Redesigning a nanobody against the toxin RelE

The target is the addiction module toxin RelE from the Parcubacteria group: MAYSIRPLVSFERTLRKLDKQIARRVIEKLEALAENPGIIGSSMANLPKDLSGLHKVRVGDLRVFFWVDHRKEEIVPYVVDRRDIMYKNLYRGK

The starting nanobody, numbered sequentially along its chain, is: EVQLVESGGGVVQPGGSLRLSCAASGFTFIFSIMAWYRQAAGIERELIASIEFDGSTYYVDSVKGRFTISRDNSENTMYLQMNSLRAEDTGLYYCARVIGPPPDTQYWGQGTLVTVSS

The two are predicted to dock like this:
């Protein structure tokens, strides 16, 4: 059964900053994952507690961060990182 | 535990400058949207500036061109540079985490007082 997509407000804000063609690609990627949730791999390692369980996928040069709630059968998009700012800073100082 | 600690408030003359700081801890700062609010006597707390994950900023019209919000992600600190201060800028200034990692709860500091008087 396909999962639903429940975007957070933060995702909508970051998605709105993208041009239409790129935003469509991001949505299509998430829809593909929702249609086949078994292909979603492991969450990211060594995350701070408040980001526990966060996944990422690439869409071109973007990273899309999301959680997966298997109990509710939902993909929960959190943010799209165009500048690699969030990703790079996530692991700095290690 | 989430903590937001404002500092830098004080008494200044009209036309003066102050720089407020907000030291943040207990959450992933770089994955958070941060904001400054102010509250004057008898008025509801109002948003005055915010800063997005990527550093993009928003200002209300009354402070545009005079105030500058910024963030230093390496120090988990947000700033508000206030120039050309006016009497109507007097109030209690709050640091806030508006949007961040779950739980999706807003967090507020205790506030720092700014008084603009001659």
């Amino acid at each position: 059964m396909a999962y639903s997509i429940r975007p957070l407000v933060s995702f909508e804000r970051t998605l709105r900053k993208l041009d239409k063609q790129i935003a469509r690609r991001v949505i299509e990627k998430l829809e593909a994952l929702a249609e086949n949730p078994g292909i979603i791999g492991s969450s990211m390692a060594n995350l701070p507690k408040d980001l526990s369980g966060l996944h990422k996928v690439r869409v071109g040069d973007l990273r899309v961060f999301f959680w997966v709630d298997h109990r509710k059968e939902e993909i929960v998009p959190y943010v799209v990182d165009r500048r690699d700012i969030m990703y790079k800073n996530l692991y700095r100082g290690k | 535990e989430v903590q937001l600690v404002e500092s830098g408030g004080g008494v200044v003359q009209p036309g003066g400058s102050l720089r407020l700081s907000c030291a943040a801890s207990g959450f992933t700062f770089i994955f958070s949207i941060m904001a400054w609010y102010r509250q004057a006597a008898g008025i509801e707390r109002e948003l005055i500036a915010s800063i997005e994950f990527d550093g993009s900023t928003y200002y209300v019209d009354s402070v545009k061109g005079r105030f500058t919000i910024s963030r230093d992600n390496s120090e988990n600190t947000m700033y508000l540079q206030m120039n050309s201060l006016r009497a109507e800028d007097t109030g209690l200034y709050y640091c806030a985490r508006v949007i961040g990692p779950p739980p999706d709860t807003q967090y507020w500091g205790q506030g720092t007082l700014v008084t603009v008087s001659s």

All structures and binding effects here are model predictions, so experiments might show something different.

The nanobody's F31 sits among RelE's L51, F65, Y78, V79, M86 and L90. Its F53 lies against the target's S10, T14, V79 and M86, its P102 rests on W67, and its F27 grazes D50. Do F27H, F31I, F53M and P102R together help or harm binding? They harm predicted binding badly, so the starting sequence remains the current lead. No reliable bound structure emerges. Losing two well-packed aromatic rings is a plausible cause, though the mutations cannot be judged separately.

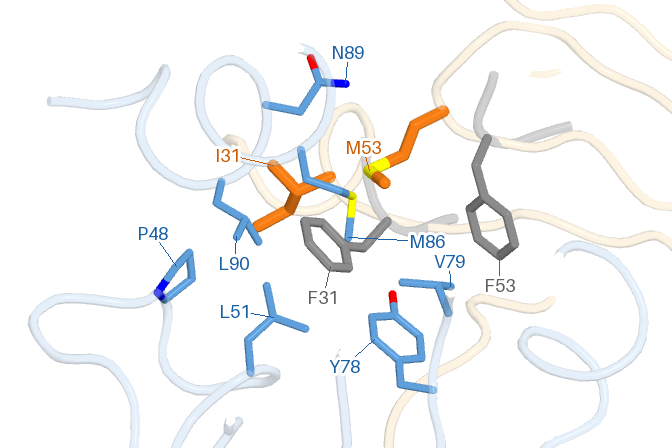
F31I and F53M near RelE's L51, Y78, V79 and M86, with old side chains gray, new ones orange and target residues blue. Only one of the repeated predictions is pictured each time, with dashes for its possible hydrogen bonds; only those that persist from model to model count as bonds in the text.

The binder's I30 touches RelE's M86 and N89, its F53 spans S10, T14, V79 and M86, and its I99 meets S10 and R13. Could I30S, F53I and I99P boost affinity? Yes, predicted binding improves, and this design becomes the current lead. The nanobody shifts: its S30 hydrogen-bonds to the backbone of RelE's N89, its I53 packs against M86 and N89, and its P99 forms a backbone hydrogen bond with S10. These contacts may outweigh the salt bridges that binder E52 loses with RelE's R13 and K17.

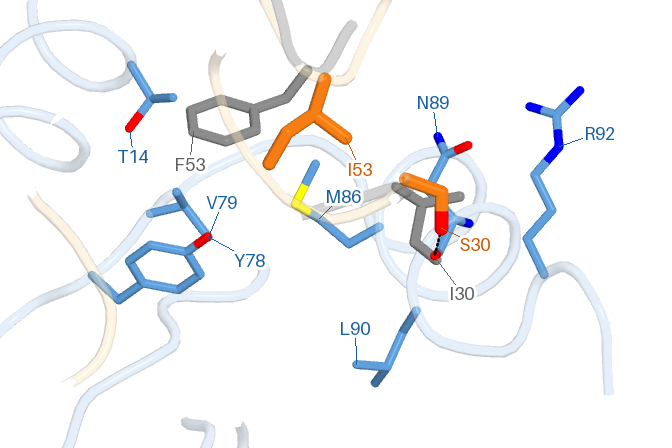
F53I and I30S beside RelE's M86, N89 and R92.

In CDR2, D54 forms a salt bridge with RelE's K17 but lies near its negatively charged D81. Binder I33 touches the target's S10, and binder G100 skims L8, S10 and Y78. Does a design with I33T, D54Y and G100F bind better or worse than the current lead? Far worse, the prediction says. The complex is too uncertain to read, but two added rings may be more than these loops can accommodate.

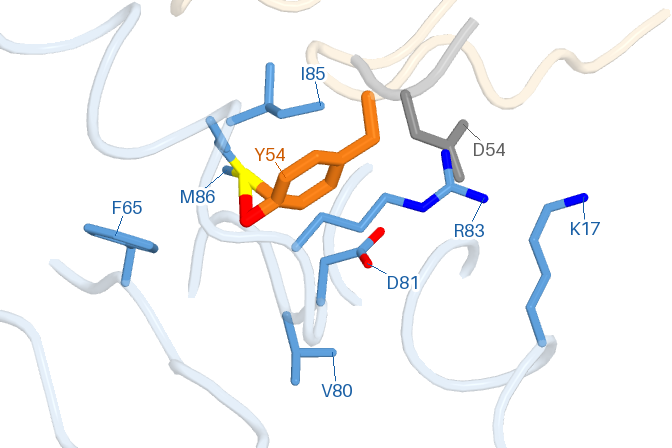
D54Y near RelE's K17, D81 and I85.

Binder I33 still meets RelE's S10, and binder D54 its K17. In CDR3, V98 contacts the target's V9, S10 and R13, and P101 its W67 and Y78. What is the consequence of I33V, D54S, V98E and P101G? Enhanced binding is predicted, and all four carry forward. The new E98 forms a salt bridge with RelE's R13, placing a negative charge beside a positive one. Binder S54 gives up the K17 bridge but may relieve repulsion from RelE's D81, while V33 keeps its predecessor's contact and G101 loses most of the proline's packing.

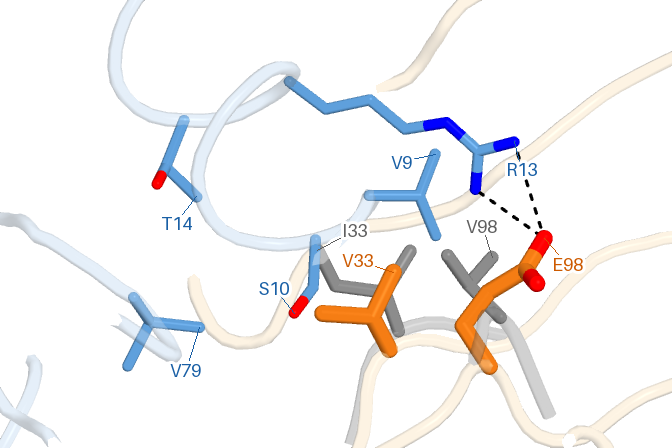
I33V and V98E beside RelE's V9, S10 and R13.

The nanobody's T28 hydrogen-bonds to RelE's D50, and its F31 fills the hydrophobic pocket around F65 and Y78. Its S56 and P102 touch the target's K17 and W67, respectively. If we introduce T28L, F31Y, S56Q and P102W, does binding go down? Yes, predicted binding drops sharply. No trustworthy pose shows why, but leucine lacks threonine's hydrogen-bonding hydroxyl, and tyrosine might push a polar group into an oily pocket.

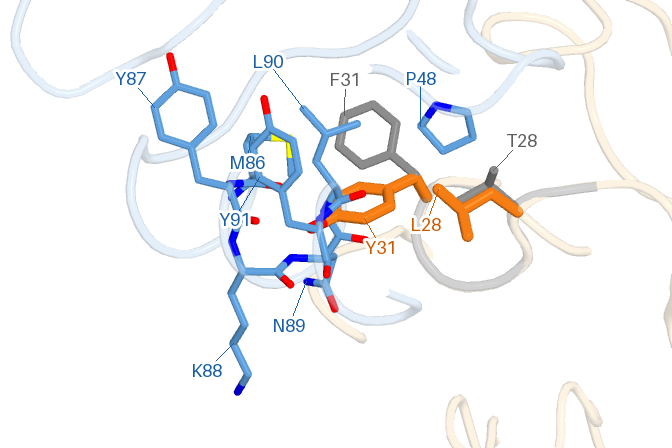
F31Y and T28L laid onto the earlier design's pose, near RelE's P48, M86, N89 and L90.

Binder S30 bonds to the backbone of RelE's N89 and touches its R92, while binder T57 only brushes K17. Do S30Q and T57D help or harm? They do considerable harm to modelled binding. Q30 keeps the hydrogen bond but leaves RelE's R92, D57 gains no salt bridge, and binder I53 loses its backbone bond to the target's N89. The longer glutamine may unsettle this edge, although such modest changes hardly explain so large a drop.

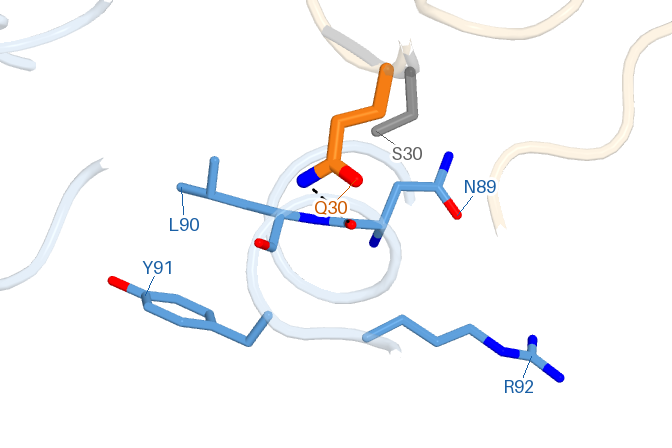
S30Q next to RelE's N89 and R92.

In CDR3, D104 forms a salt bridge with RelE's R6 and touches its L8. The binder's S54 meets the target's I85, its G101 grazes W67, and its Y58 has no lasting contact. Could S54D, Y58D, G101P and D104G strengthen binding? No, they are expected to weaken it greatly. P101 regains packing against RelE's W67 and Y78, but G104 loses the salt bridge and D54 again sits near the target's acidic D81. Poorer charge matching is a likely reason.

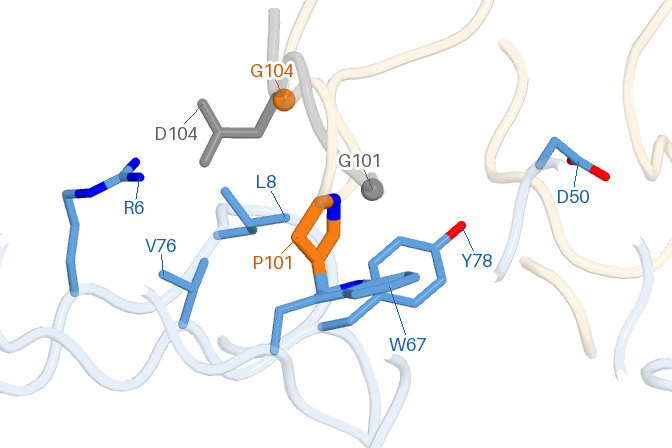
G101P and D104G near RelE's R6, L8, W67 and Y78.

The binder's S30 and I53 both hydrogen-bond to RelE's N89, and I53 also presses against the target's V79 and M86. With S30I and I53F, is binding better or worse than in the current lead? Predicted binding is much worse, with no dependable placement on RelE. Both mutations restore starting residues, which suggests that the smaller pair suits the shifted pose better.

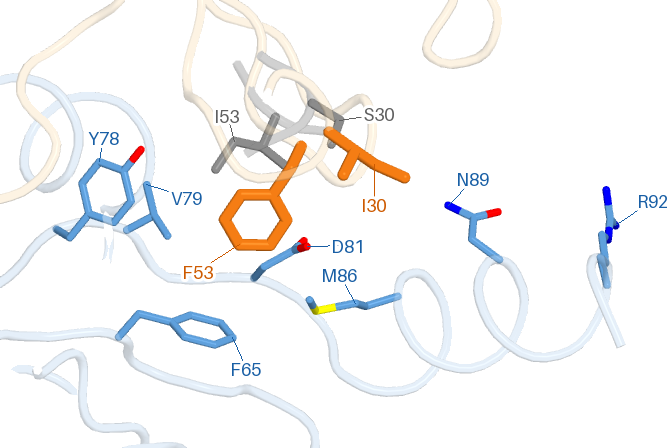
I53F and S30I around RelE's V79, M86, N89 and R92.

Binder F31 occupies RelE's hydrophobic pocket, while binder S54 and P102 lean on the target's I85 and W67. What do F31Y, S54V and P102R mean for binding? A large predicted reduction, with the bound arrangement left unresolved. F31Y and P102R have each appeared in another poor design, so a buried hydroxyl or the loss of proline's rigidity could be responsible.

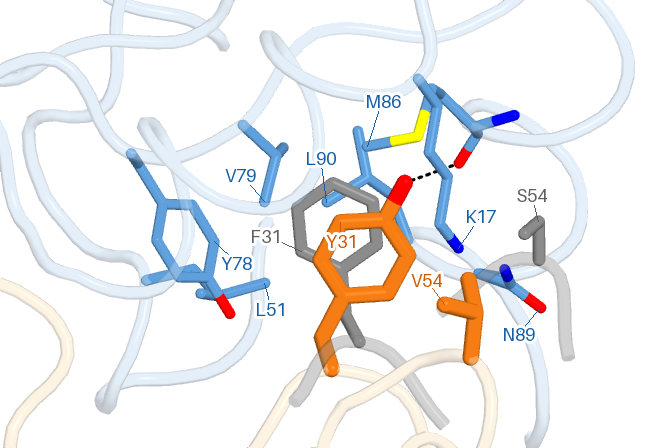
F31Y and S54V with RelE's K17, L51, Y78 and M86.

The nanobody's T28 bonds to RelE's D50, its V33 touches S10, its E52 lies against K17 near D81, and its P99 skims L8, V9, S10 and Y78. So does binding fall with T28L, V33L, E52D and P99E? Yes, computed binding falls steeply. There is no credible complex to inspect, but losing the threonine hydroxyl and loosening CDR3 by removing a proline are both possible causes.

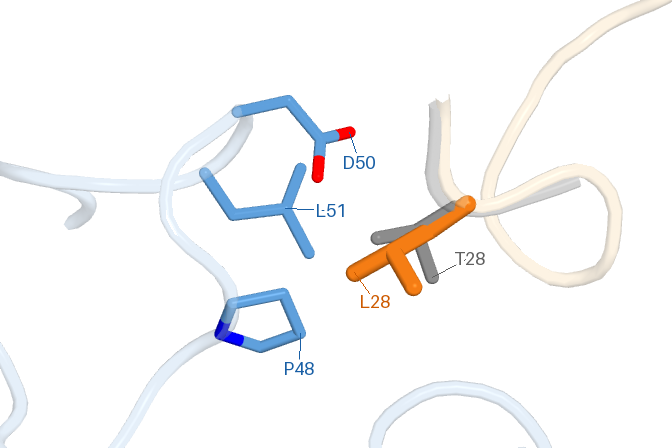
T28L laid onto the earlier design's pose, beside RelE's P48, D50 and L51.

S30 in CDR1 and I53 in CDR2 both hold RelE's N89. Is combining S30D with I53P helpful or harmful? Very harmful to predicted binding, and the model settles on no clear pose. Proline may distort CDR2, and aspartate may pay a price for shedding water, even with the target's positive R92 nearby.

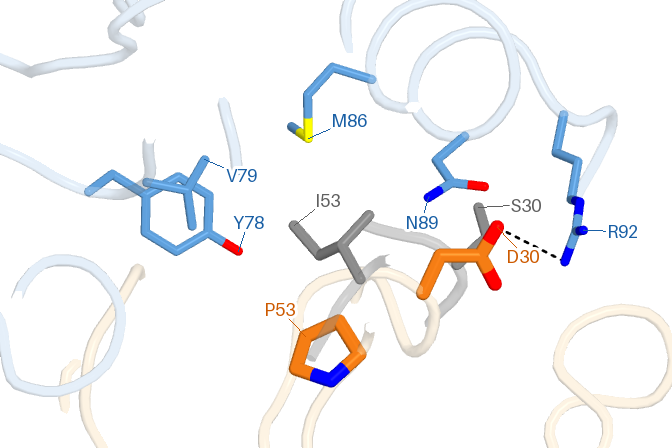
S30D and I53P near RelE's V79, M86, N89 and R92.

Binder F31 is surrounded by RelE's pocket residues, whereas binder G100 and G101 only brush the surface around the target's W67. Could F31S, G100Y and G101M raise affinity? No, modelled affinity is far lower, and the contacts cannot be assigned with confidence. Serine would leave the pocket largely empty, a loss that extra bulk in CDR3 probably cannot repay.

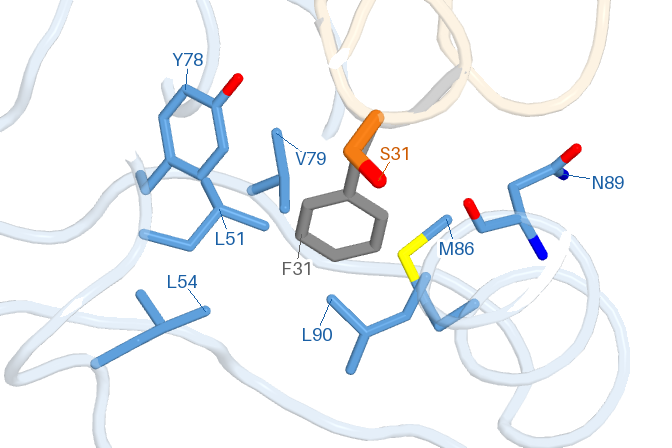
F31S laid onto the earlier design's pose, among RelE's L51, Y78, M86 and L90.

The binder's G100 makes only glancing contact with RelE's L8, W67 and Y78, and its Y58 has no steady partner. Does a design with Y58D and G100I bind better or worse? Better; predicted binding improves, making it the current lead. I100 packs against RelE's W67 and Y78, and binder R97 gains a salt bridge to the target's D50, though binder I53 loses its backbone bond to N89. Since D58 only grazes RelE's K17, covering the aromatic patch seems the likelier source of the gain, but neither mutation is tested alone.

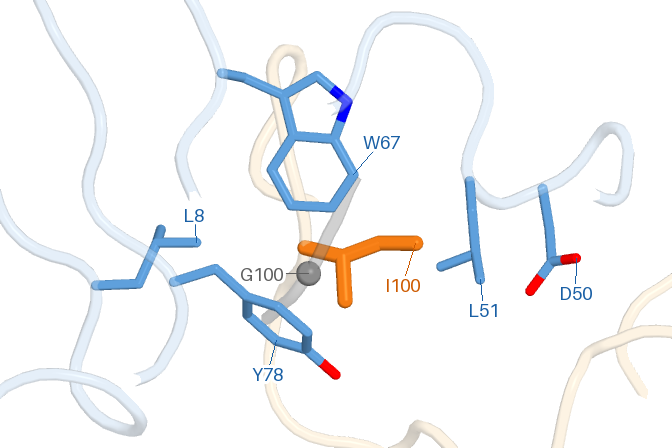
G100I beside RelE's L8, W67 and Y78.

In CDR3, R97 now pairs with RelE's D50, I100 covers its W67 and Y78, and G101 skims its L8 and W67. What is the effect of R97N, I100L and G101V? Greatly reduced binding, by prediction. The nanobody adopts a different pose, with L100 making a backbone hydrogen bond to RelE's K20 and V101 meeting the target's A23, R24 and I27. Losing the salt bridge and a flexible glycine may make the previous site less favorable.

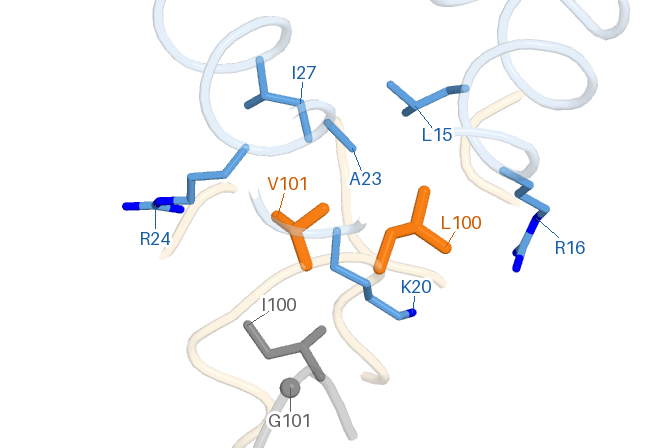
I100L and G101V near RelE's K20, A23, R24 and I27, with the old binder laid onto the new pose.

Binder V33 touches RelE's S10, and binder I53 sits against its V79, M86 and N89. If we make V33I and I53F, does binding go down? Yes, predicted binding drops a long way. Both larger residues add contacts, I33 with RelE's V79 and F53 with its I85, yet binder R97 loses the bridge to D50. The extra bulk may disturb the fit elsewhere, though the contacts do not fully account for the result.

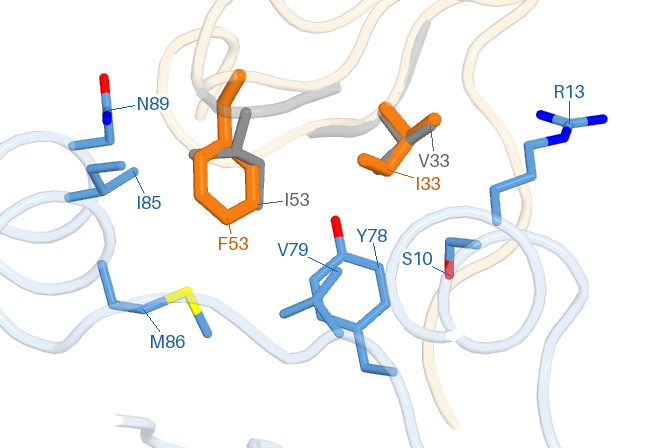
I53F and V33I near RelE's S10, V79, I85 and M86.

The nanobody's S50 touches RelE's R13, its I53 meets V79, M86 and N89, its I100 covers W67 and Y78, and its D104 pairs with R6. Do S50G, I53T, I100P and D104S help or harm? They severely harm computed binding. P100 still contacts the aromatic patch and T53 gains a backbone bond to RelE's N89, but the R6 bridge disappears, and binder G50 and E98 lose packing against the target's R13. Those losses together probably explain the drop.

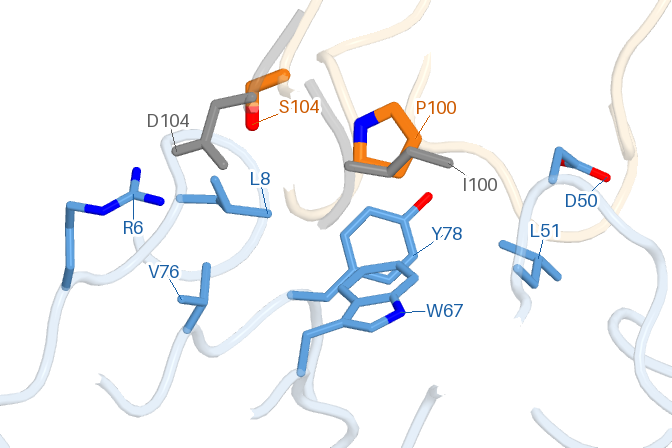
I100P and D104S near RelE's R6, L8, W67 and Y78.

The best design overall carries I30S, I33V, F53I, D54S, Y58D, V98E, I99P, G100I and P101G. It has a confidently modelled interface and is predicted to bind far better than the starting nanobody: EVQLVESGGGVVQPGGSLRLSCAASGFTFSFSVMAWYRQAAGIERELIASIEISGSTDYVDSVKGRFTISRDNSENTMYLQMNSLRAEDTGLYYCAREPIGPPDTQYWGQGTLVTVSS

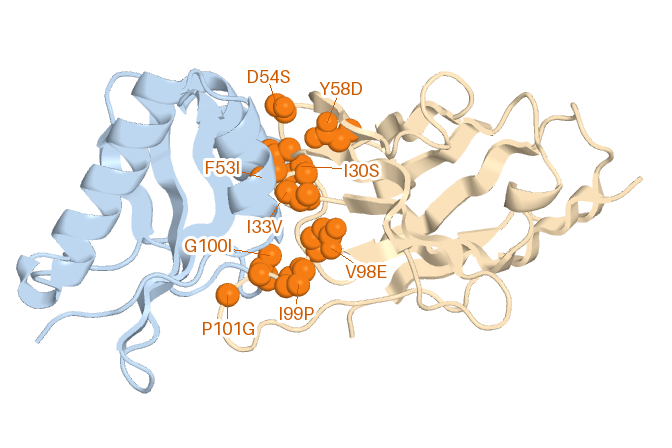
The final complex, with RelE pale blue, the nanobody pale orange and side chains that differ from the start as orange spheres.

Against RelE, the predictions favor a hydrophobic center. That means phenylalanine at binder position 31 for the target's L51, F65, Y78, M86 and L90 pocket, isoleucine at 53 for its V79 and M86, and isoleucine at 100 with proline at 102 over its W67. Around this center they favor opposite charges, with binder R97, E98 and D104 facing RelE's D50, R13 and R6, respectively. Small hydrogen-bonding residues, T28 and S30 on the binder, suit the target's D50 and N89.

The predictions argue against replacing binder F31, enlarging the residues at 30, 33 and 53, putting an acid at 54 near RelE's D81, or giving up the CDR3 salt bridges. Because every design changes several residues at once, these preferences are inferred from combinations, and they point to side chains that match RelE in size and charge over ones that simply touch more of it.